Side-chain replacements in a minibinder against an IDEAL domain-containing protein

The target is an IDEAL domain-containing protein from Alicyclobacillaceae: MIAKEELLLLKTKILPQGADSILDFLAARHQQVELTHIVLENVPLLIIGRHGMIARIPAAGSVQKVSKPDEILSRLRSFFNRQDVLYLFVNLPDLPVPSEVTELLREVQKRDNEKERLRQQIDEALSARDKELFIRATNELNRLQSEQNQPVVKSRRFQI

The starting binder is a helical design of 89 residues: SSLADEVKAELEKMLEEDPAAVYDMQFKIQSEFMKVAERVKAAGGGPGLKKAIRREVAKAALEKALRAKSKEEFTVIIISLIYFLNSLN

Co-folded model of the target and the binder:
């Protein structure tokens, strides 16, 4: 369950038009609101993002997305007449990035840079007709791509 | 802008175009992270079970990110990891 104060703190973020009123509505009913970091299927879901909102609230056996604030609020009023839980997914660009993600992105960038460097070395080896450098750089590039579980794309006959 | 900023911007674009596709991918990836977490719990965990779960899930996410075939797939892997790790706090 999400705390009423946590819902109200979201109002301090950069939000689309109409989000303040919807957050006030949800805060008054916080006991029926669950914050989710996991996207769930076939559940009542409200997504709040910087440029808009999307609600997927089942009605009459179908799930139709609605994005207009007044329409979302109307659906919410009908929804909260029941004892159902609304799931709230906050998709804001200023969500804290855990250090594990920063470290992952750094490693991805490092490997992309190394692959680019090796491709440049292969091009230089071809231009200089340096067979030893070509073989060494190609083998190292193959090793990196094999670690990514992707097949090595060989140049067409050493000539690309 | 940073790679994290680019990922967040791409997510916003993807959600405007086809939110169901984003949610389907996110659900699948988060299910895989949950399986990793359960395997760590089953191995006894030792001291710092939460830290071990974070480490192993991040390793699995790195492997997926390095194998990603598109900007869209990469984006959802990173976003799924951000949200999953925040759920462990």

The target site includes a helix running through Glu100 to Arg111, strands carrying Ile47, Phe89 and Asn91, and loops around Ile38, His51 and Leu95. All structures and changes in binding described here are computed, not measured. Each mutant is built on the running best, initially the starting binder.

Q: What is the net effect on predicted binding of L15Y with R54V?

A: Essentially none. On helix 1, Tyr15 hydrogen bonds to target Asn91, which leucine only grazes. On helix 3, Val54 still touches target Glu100 but loses arginine's salt bridge, and binder Ala58 and Leu85 lose contact with that glutamate. Gain and loss may cancel.

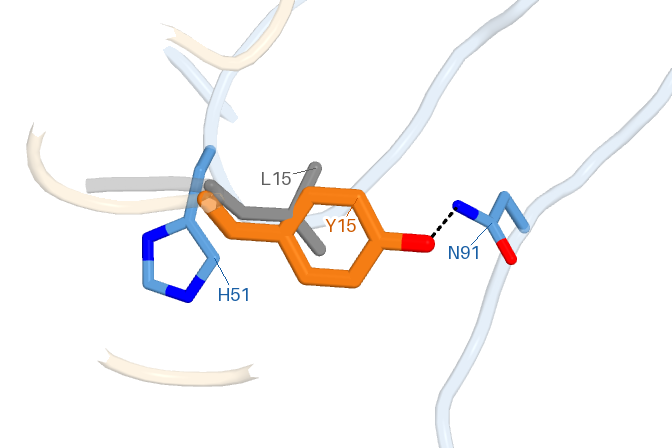
L15Y beside target His51 and Asn91, with the old side chain gray, the new one orange and target residues blue. Each close-up shows one of several predicted models, with close polar atoms joined by dashes; the text counts only contacts that most of the models share.

Q: Is the Y23F, D24H mutant predicted to bind more strongly than the running best?

A: No, about equally. On helix 2, Phe23 keeps tyrosine's contact with target Ile47 and adds Ile54, so the hydroxyl seems dispensable in this design. Neither aspartate nor histidine at binder position 24 makes steady contact.

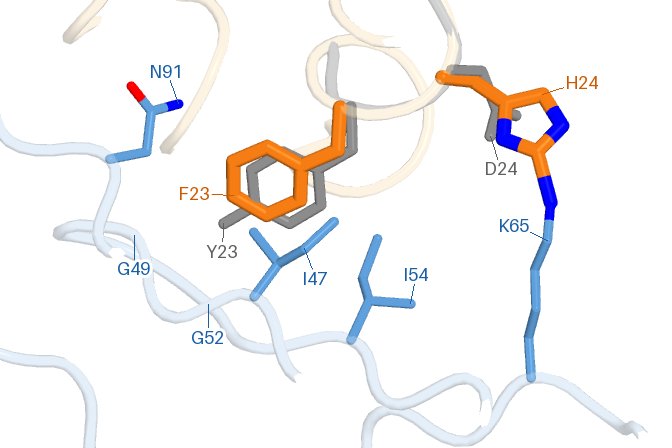
Y23F and D24H near target Ile47, Ile54 and Lys65.

Q: Do K8F and S87L make the modelled binder stick better?

A: No, predicted binding stays roughly where it was. Phe8 trades lysine's hydrogen bond to the target's Leu95 backbone for packing against Pro93. Leu87 touches target His37, as serine does, and also reaches Ile38.

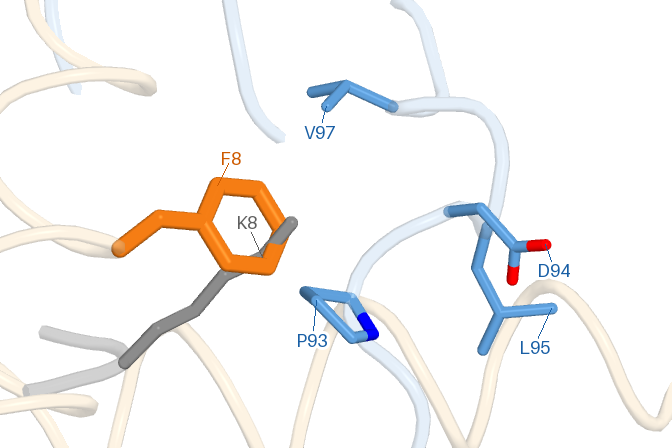
K8F beside target Pro93 and Leu95.

Q: What do L62K and Y83H do to predicted binding overall?

A: They have little net effect. Lys62 keeps leucine's contacts with target Leu104 and Glu107, and its positive tip forms a salt bridge with the latter. On helix 4, His83 retains tyrosine's packing against target Phe89 and Leu95, loses His37 and hydrogen bonds to Asn91.

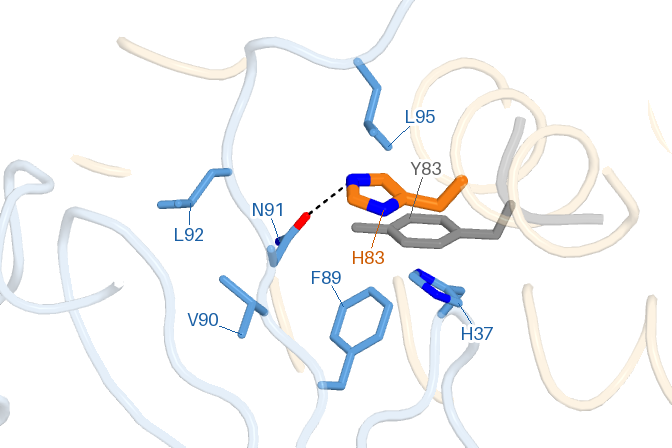
Y83H among target His37, Phe89, Asn91 and Leu95.

Q: Is the L11Y, Q30S mutant a stronger predicted binder?

A: Yes, stronger, and it becomes the running best. Leu11 has no steady contact, whereas Tyr11 rests against target Asn91 and hydrogen bonds to it. Ser30 largely gives up glutamine's packing against target Ile38 and loses its hydrogen bond to the Val39 backbone. Elsewhere, binder Tyr23 gains a hydrogen bond to Asn91, and binder Leu3 reaches target Gln109. Tyrosine hydroxyls pairing with an amide could explain the gain, though neither replacement is tested alone.

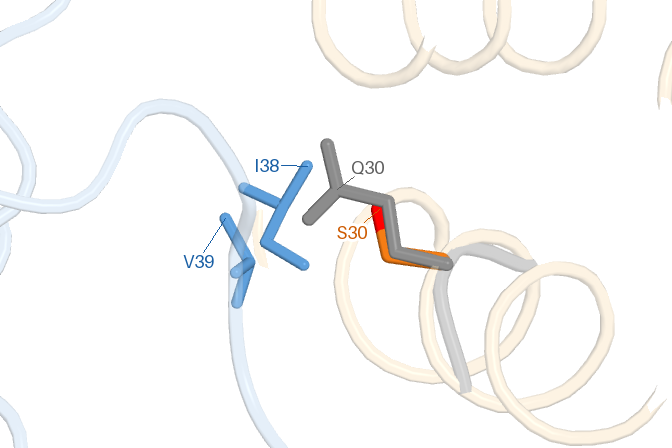
Q30S beside target Ile38 and Val39.

Q: Are E16D and F74L expected to tighten binding?

A: No, it stays about level. Asp16 keeps glutamate's contact with target His51 and adds a hydrogen bond. Phe74 lies against target Leu105 and Val108, while the smaller leucine only brushes Val108. Binder Ile78 picks up target Leu104, perhaps compensating.

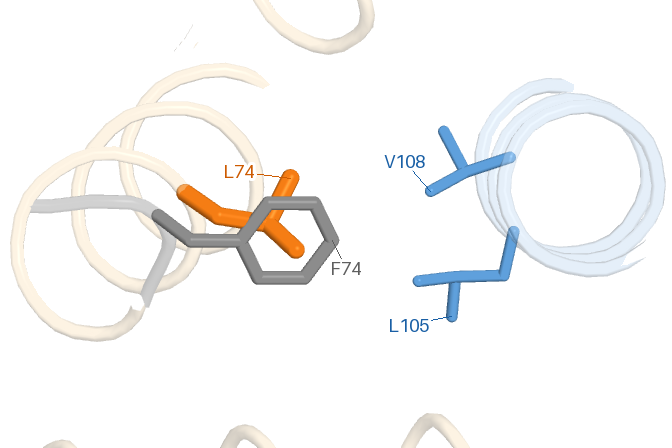
F74L facing target Leu105 and Val108.

Q: What is the net predicted effect of F84Y with L85R?

A: No appreciable change. Either ring at binder position 84 sits against target Ile38. Arg85 preserves leucine's packing against target Pro98 and Glu100, plausibly through its long carbon stem, and adds a salt bridge to Glu100.

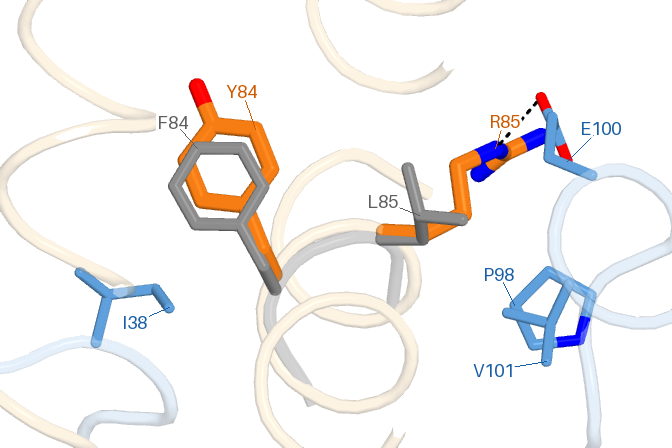
F84Y and L85R near target Ile38, Pro98 and Glu100.

Q: Is the L15Q, F84L mutant predicted to be stronger than the running best?

A: No, weaker. Gln15 keeps leucine's contact with target His51 and adds a hydrogen bond to Asn91. But Leu84 scarcely reaches target Ile38, where phenylalanine packs, and binder Tyr83 loses target His37. Looser packing on that loop may be responsible, although the glutamine could also carry a cost.

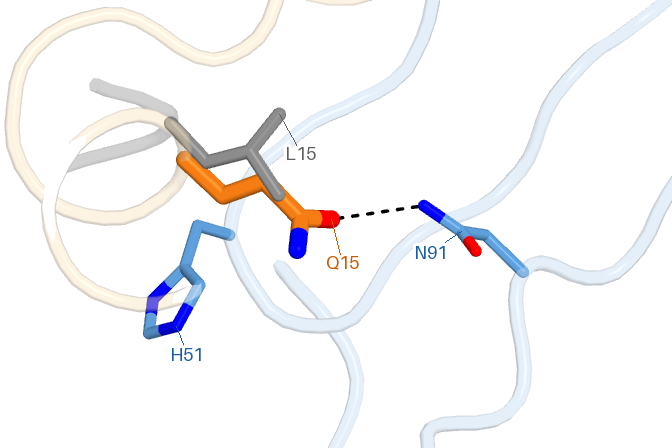
L15Q beside target His51 and Asn91.

Q: Would E16F and L81S improve the binder's computed grip?

A: No, it is much the same. Phe16 touches target His51, as glutamate does. Ser81 only skims target Val101 and Leu104, giving up leucine's packing against Val101. Binder Ala4 and Leu85 also lose target Val97 and Glu100, respectively. The contacts do not explain why this costs so little.

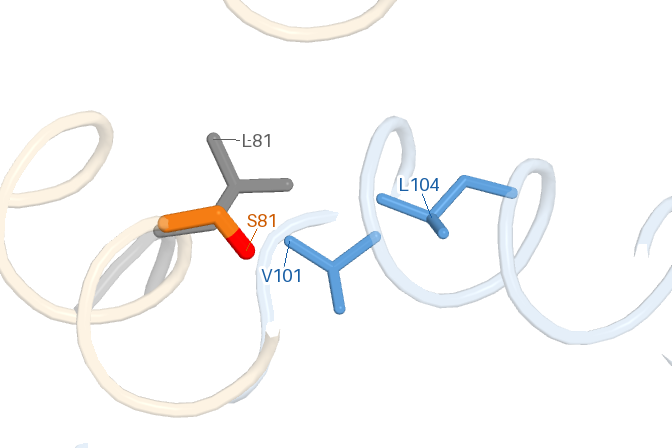
L81S facing target Val101 and Leu104.

Q: How does predicted binding shift with R54Y and E63F?

A: Hardly at all. Tyr54 replaces arginine's salt bridge to target Glu100 with packing, and binder Leu85 loses that glutamate. Phe63 lies along target Asn149, Gln150 and Pro151, whereas Glu63 has no steady partner. The added surface may offset the lost charge pair.

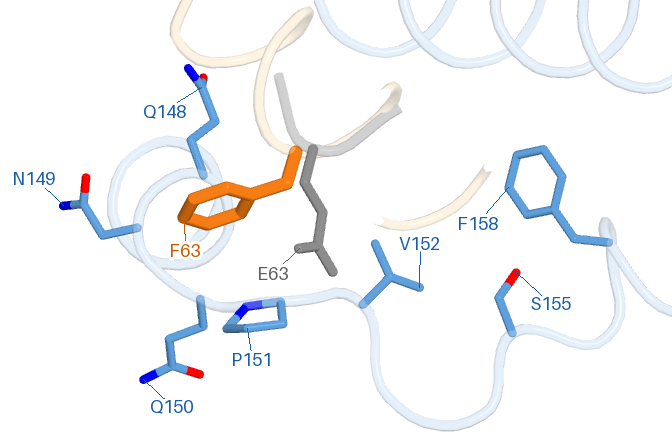
E63F near target Asn149, Gln150 and Pro151.

Q: Is the A61Y, L85N mutant a stronger binder in the predictions?

A: No, far weaker. Tyr61, like alanine, only grazes target Leu104. Asn85 keeps leucine's contact with target Pro98 but loses Glu100, which binder Ala58 also leaves. Similar losses are tolerated in L15Y with R54V, so contacts alone do not explain the drop. Bulky tyrosine might crowd the binder's fold, or asparagine, a poor helix former, might unsettle helix 4.

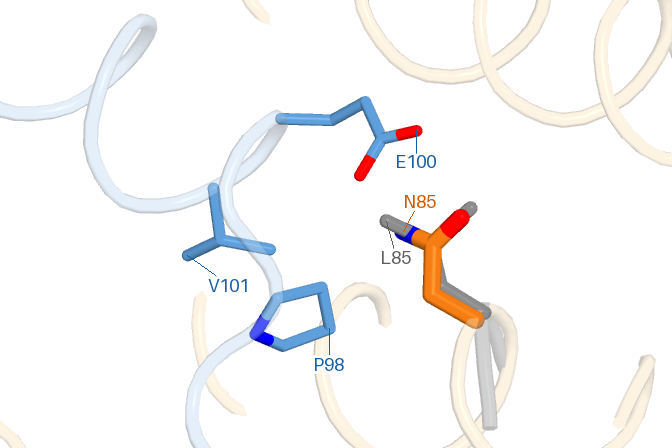
L85N beside target Pro98, Glu100 and Val101.

Q: Do A4L and A61Q help the modelled binder hold on?

A: No, predicted binding is roughly unchanged. Leu4 keeps alanine's contact with target Val97 and adds Leu105, while binder Leu3 gains target Val108 and binder Ile82 gains Val97. Gln61, like alanine, hardly meets target Leu104. More packing need not mean a better design.

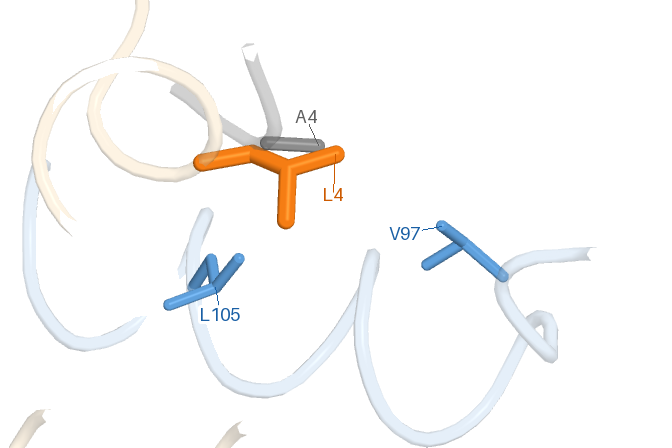
A4L near target Val97 and Leu105.

Q: What is the net effect of S30L with R67I?

A: A net loss in predicted binding. Leu30 packs against target Ile38 and Val39, which serine only brushes, but binder Tyr83 and Phe84 lose target His37 and Ile38, respectively. Ile67 reduces arginine's light touch on target Glu147 through Asn149 to Gln148 alone. Leucine may nudge the Ile38 loop away from helix 4, though either replacement could be responsible.

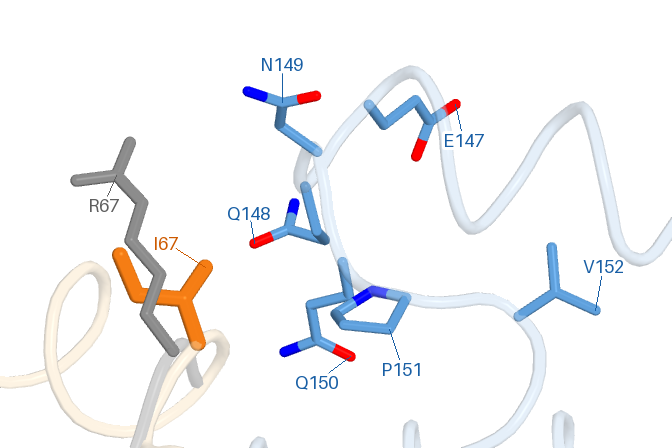
R67I beside target Glu147, Gln148 and Asn149.

Q: Is the L15Q, Y83T mutant expected to bind more strongly?

A: No, more weakly. Gln15 touches target His51, as leucine does. Tyr83 packs against target His37, Phe89 and Leu95 and hydrogen bonds to Asn91 and the Leu92 backbone, whereas short threonine keeps only Phe89. Binder Tyr23 also loses its bond to Asn91, and binder Leu3 leaves target Gln109. The missing ring is a likely cause, but both mutants containing L15Q fare worse.

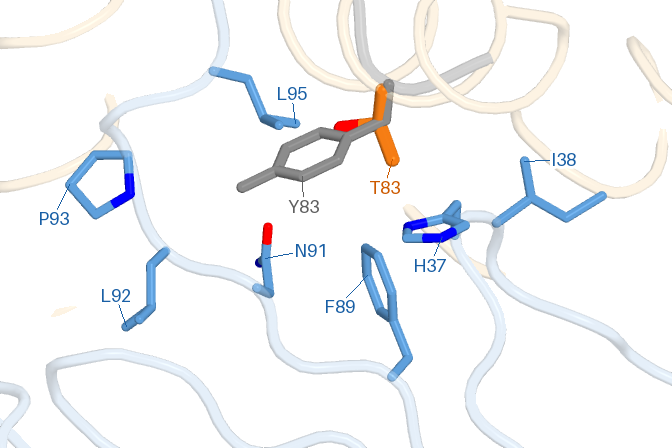
Y83T among target His37, Phe89, Asn91, Leu92 and Leu95.

Q: Do A4P and F27A make the binder stick better in the predictions?

A: Yes, predicted binding improves, and this becomes the running best. Pro4 keeps alanine's contact with target Val97 and adds Leu105, near the start of helix 1, where proline is more easily accommodated. Phe27 spans target Val39, Leu40, Glu41 and Arg56, while Ala27 keeps only Val39. Binder Met34 now reaches Leu40, although binder Ala58 and Tyr83 lose target Glu100 and His37, respectively. Removing the ring may let helix 2 settle against the loop, but proline could contribute too.

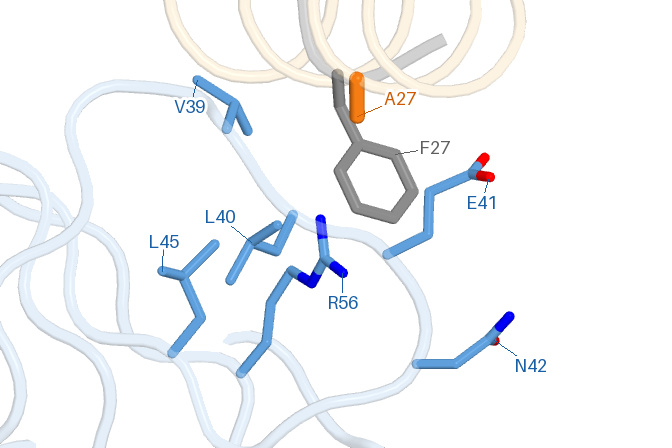
F27A facing target Val39, Leu40, Glu41 and Arg56.

Q: What is the net effect of K8L with A27F?

A: A net loss in predicted binding. Leu8 loses lysine's hydrogen bond to the target's Leu95 backbone and finds no steady partner. Phe27 extends beyond target Val39 to Leu40 and Glu41 again, and binder Met34 loses Leu40. This fits a preference for a small residue at binder position 27, though the lost hydrogen bond may also matter.

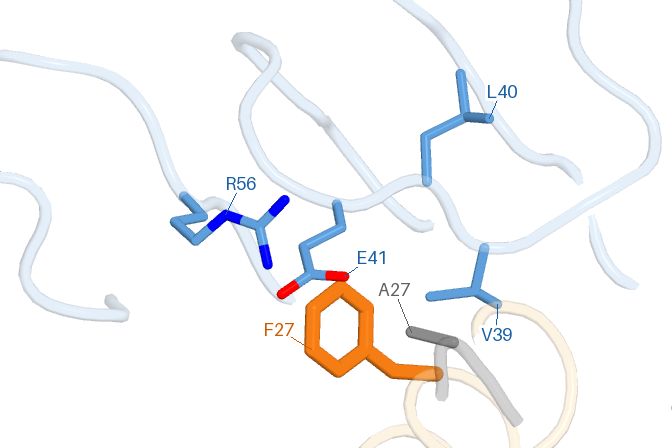
A27F facing target Val39, Leu40, Glu41 and Arg56.

The best design overall carries A4P, L11Y, F27A and Q30S, has a confidently modelled interface, and is predicted to bind far better than the start: SSLPDEVKAEYEKMLEEDPAAVYDMQAKISSEFMKVAERVKAAGGGPGLKKAIRREVAKAALEKALRAKSKEEFTVIIISLIYFLNSLN

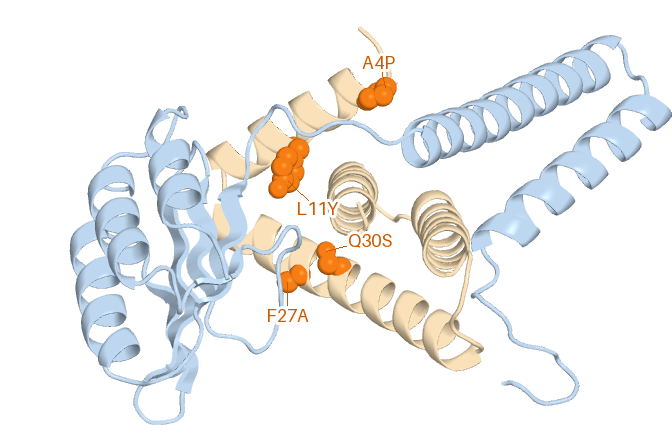
The final complex, with the target pale blue, the binder pale orange and the replaced side chains as orange spheres.

The predictions favor a binder that surrounds target Asn91 with tyrosines at positions 11, 23 and 83, each offering both a ring and a hydrogen bond. Along the target helix and the loop before it, the favored design presents nonpolar side chains: Leu3, Pro4, Leu62, Leu66, Phe74, Ile78, Leu81, Ile82 and Leu85. Several tolerate change, including long, positive residues at 62 and 85 near target glutamates. Binder Glu12, Asp24 and Arg54 pair with target Arg50, Lys65 and Glu100, respectively, though mutants adding salt bridges bring no clear predicted gain.

Against the target loop from His37 to Glu41, the predictions favor small residues at binder positions 27 and 30 and an aromatic ring at 84. Since replacements come in pairs, the warnings are tentative: avoid bulky nonpolar residues at 27 or 30, loss of the ring at 83 or 84, glutamine at 15 and, above all, Tyr61 combined with Asn85.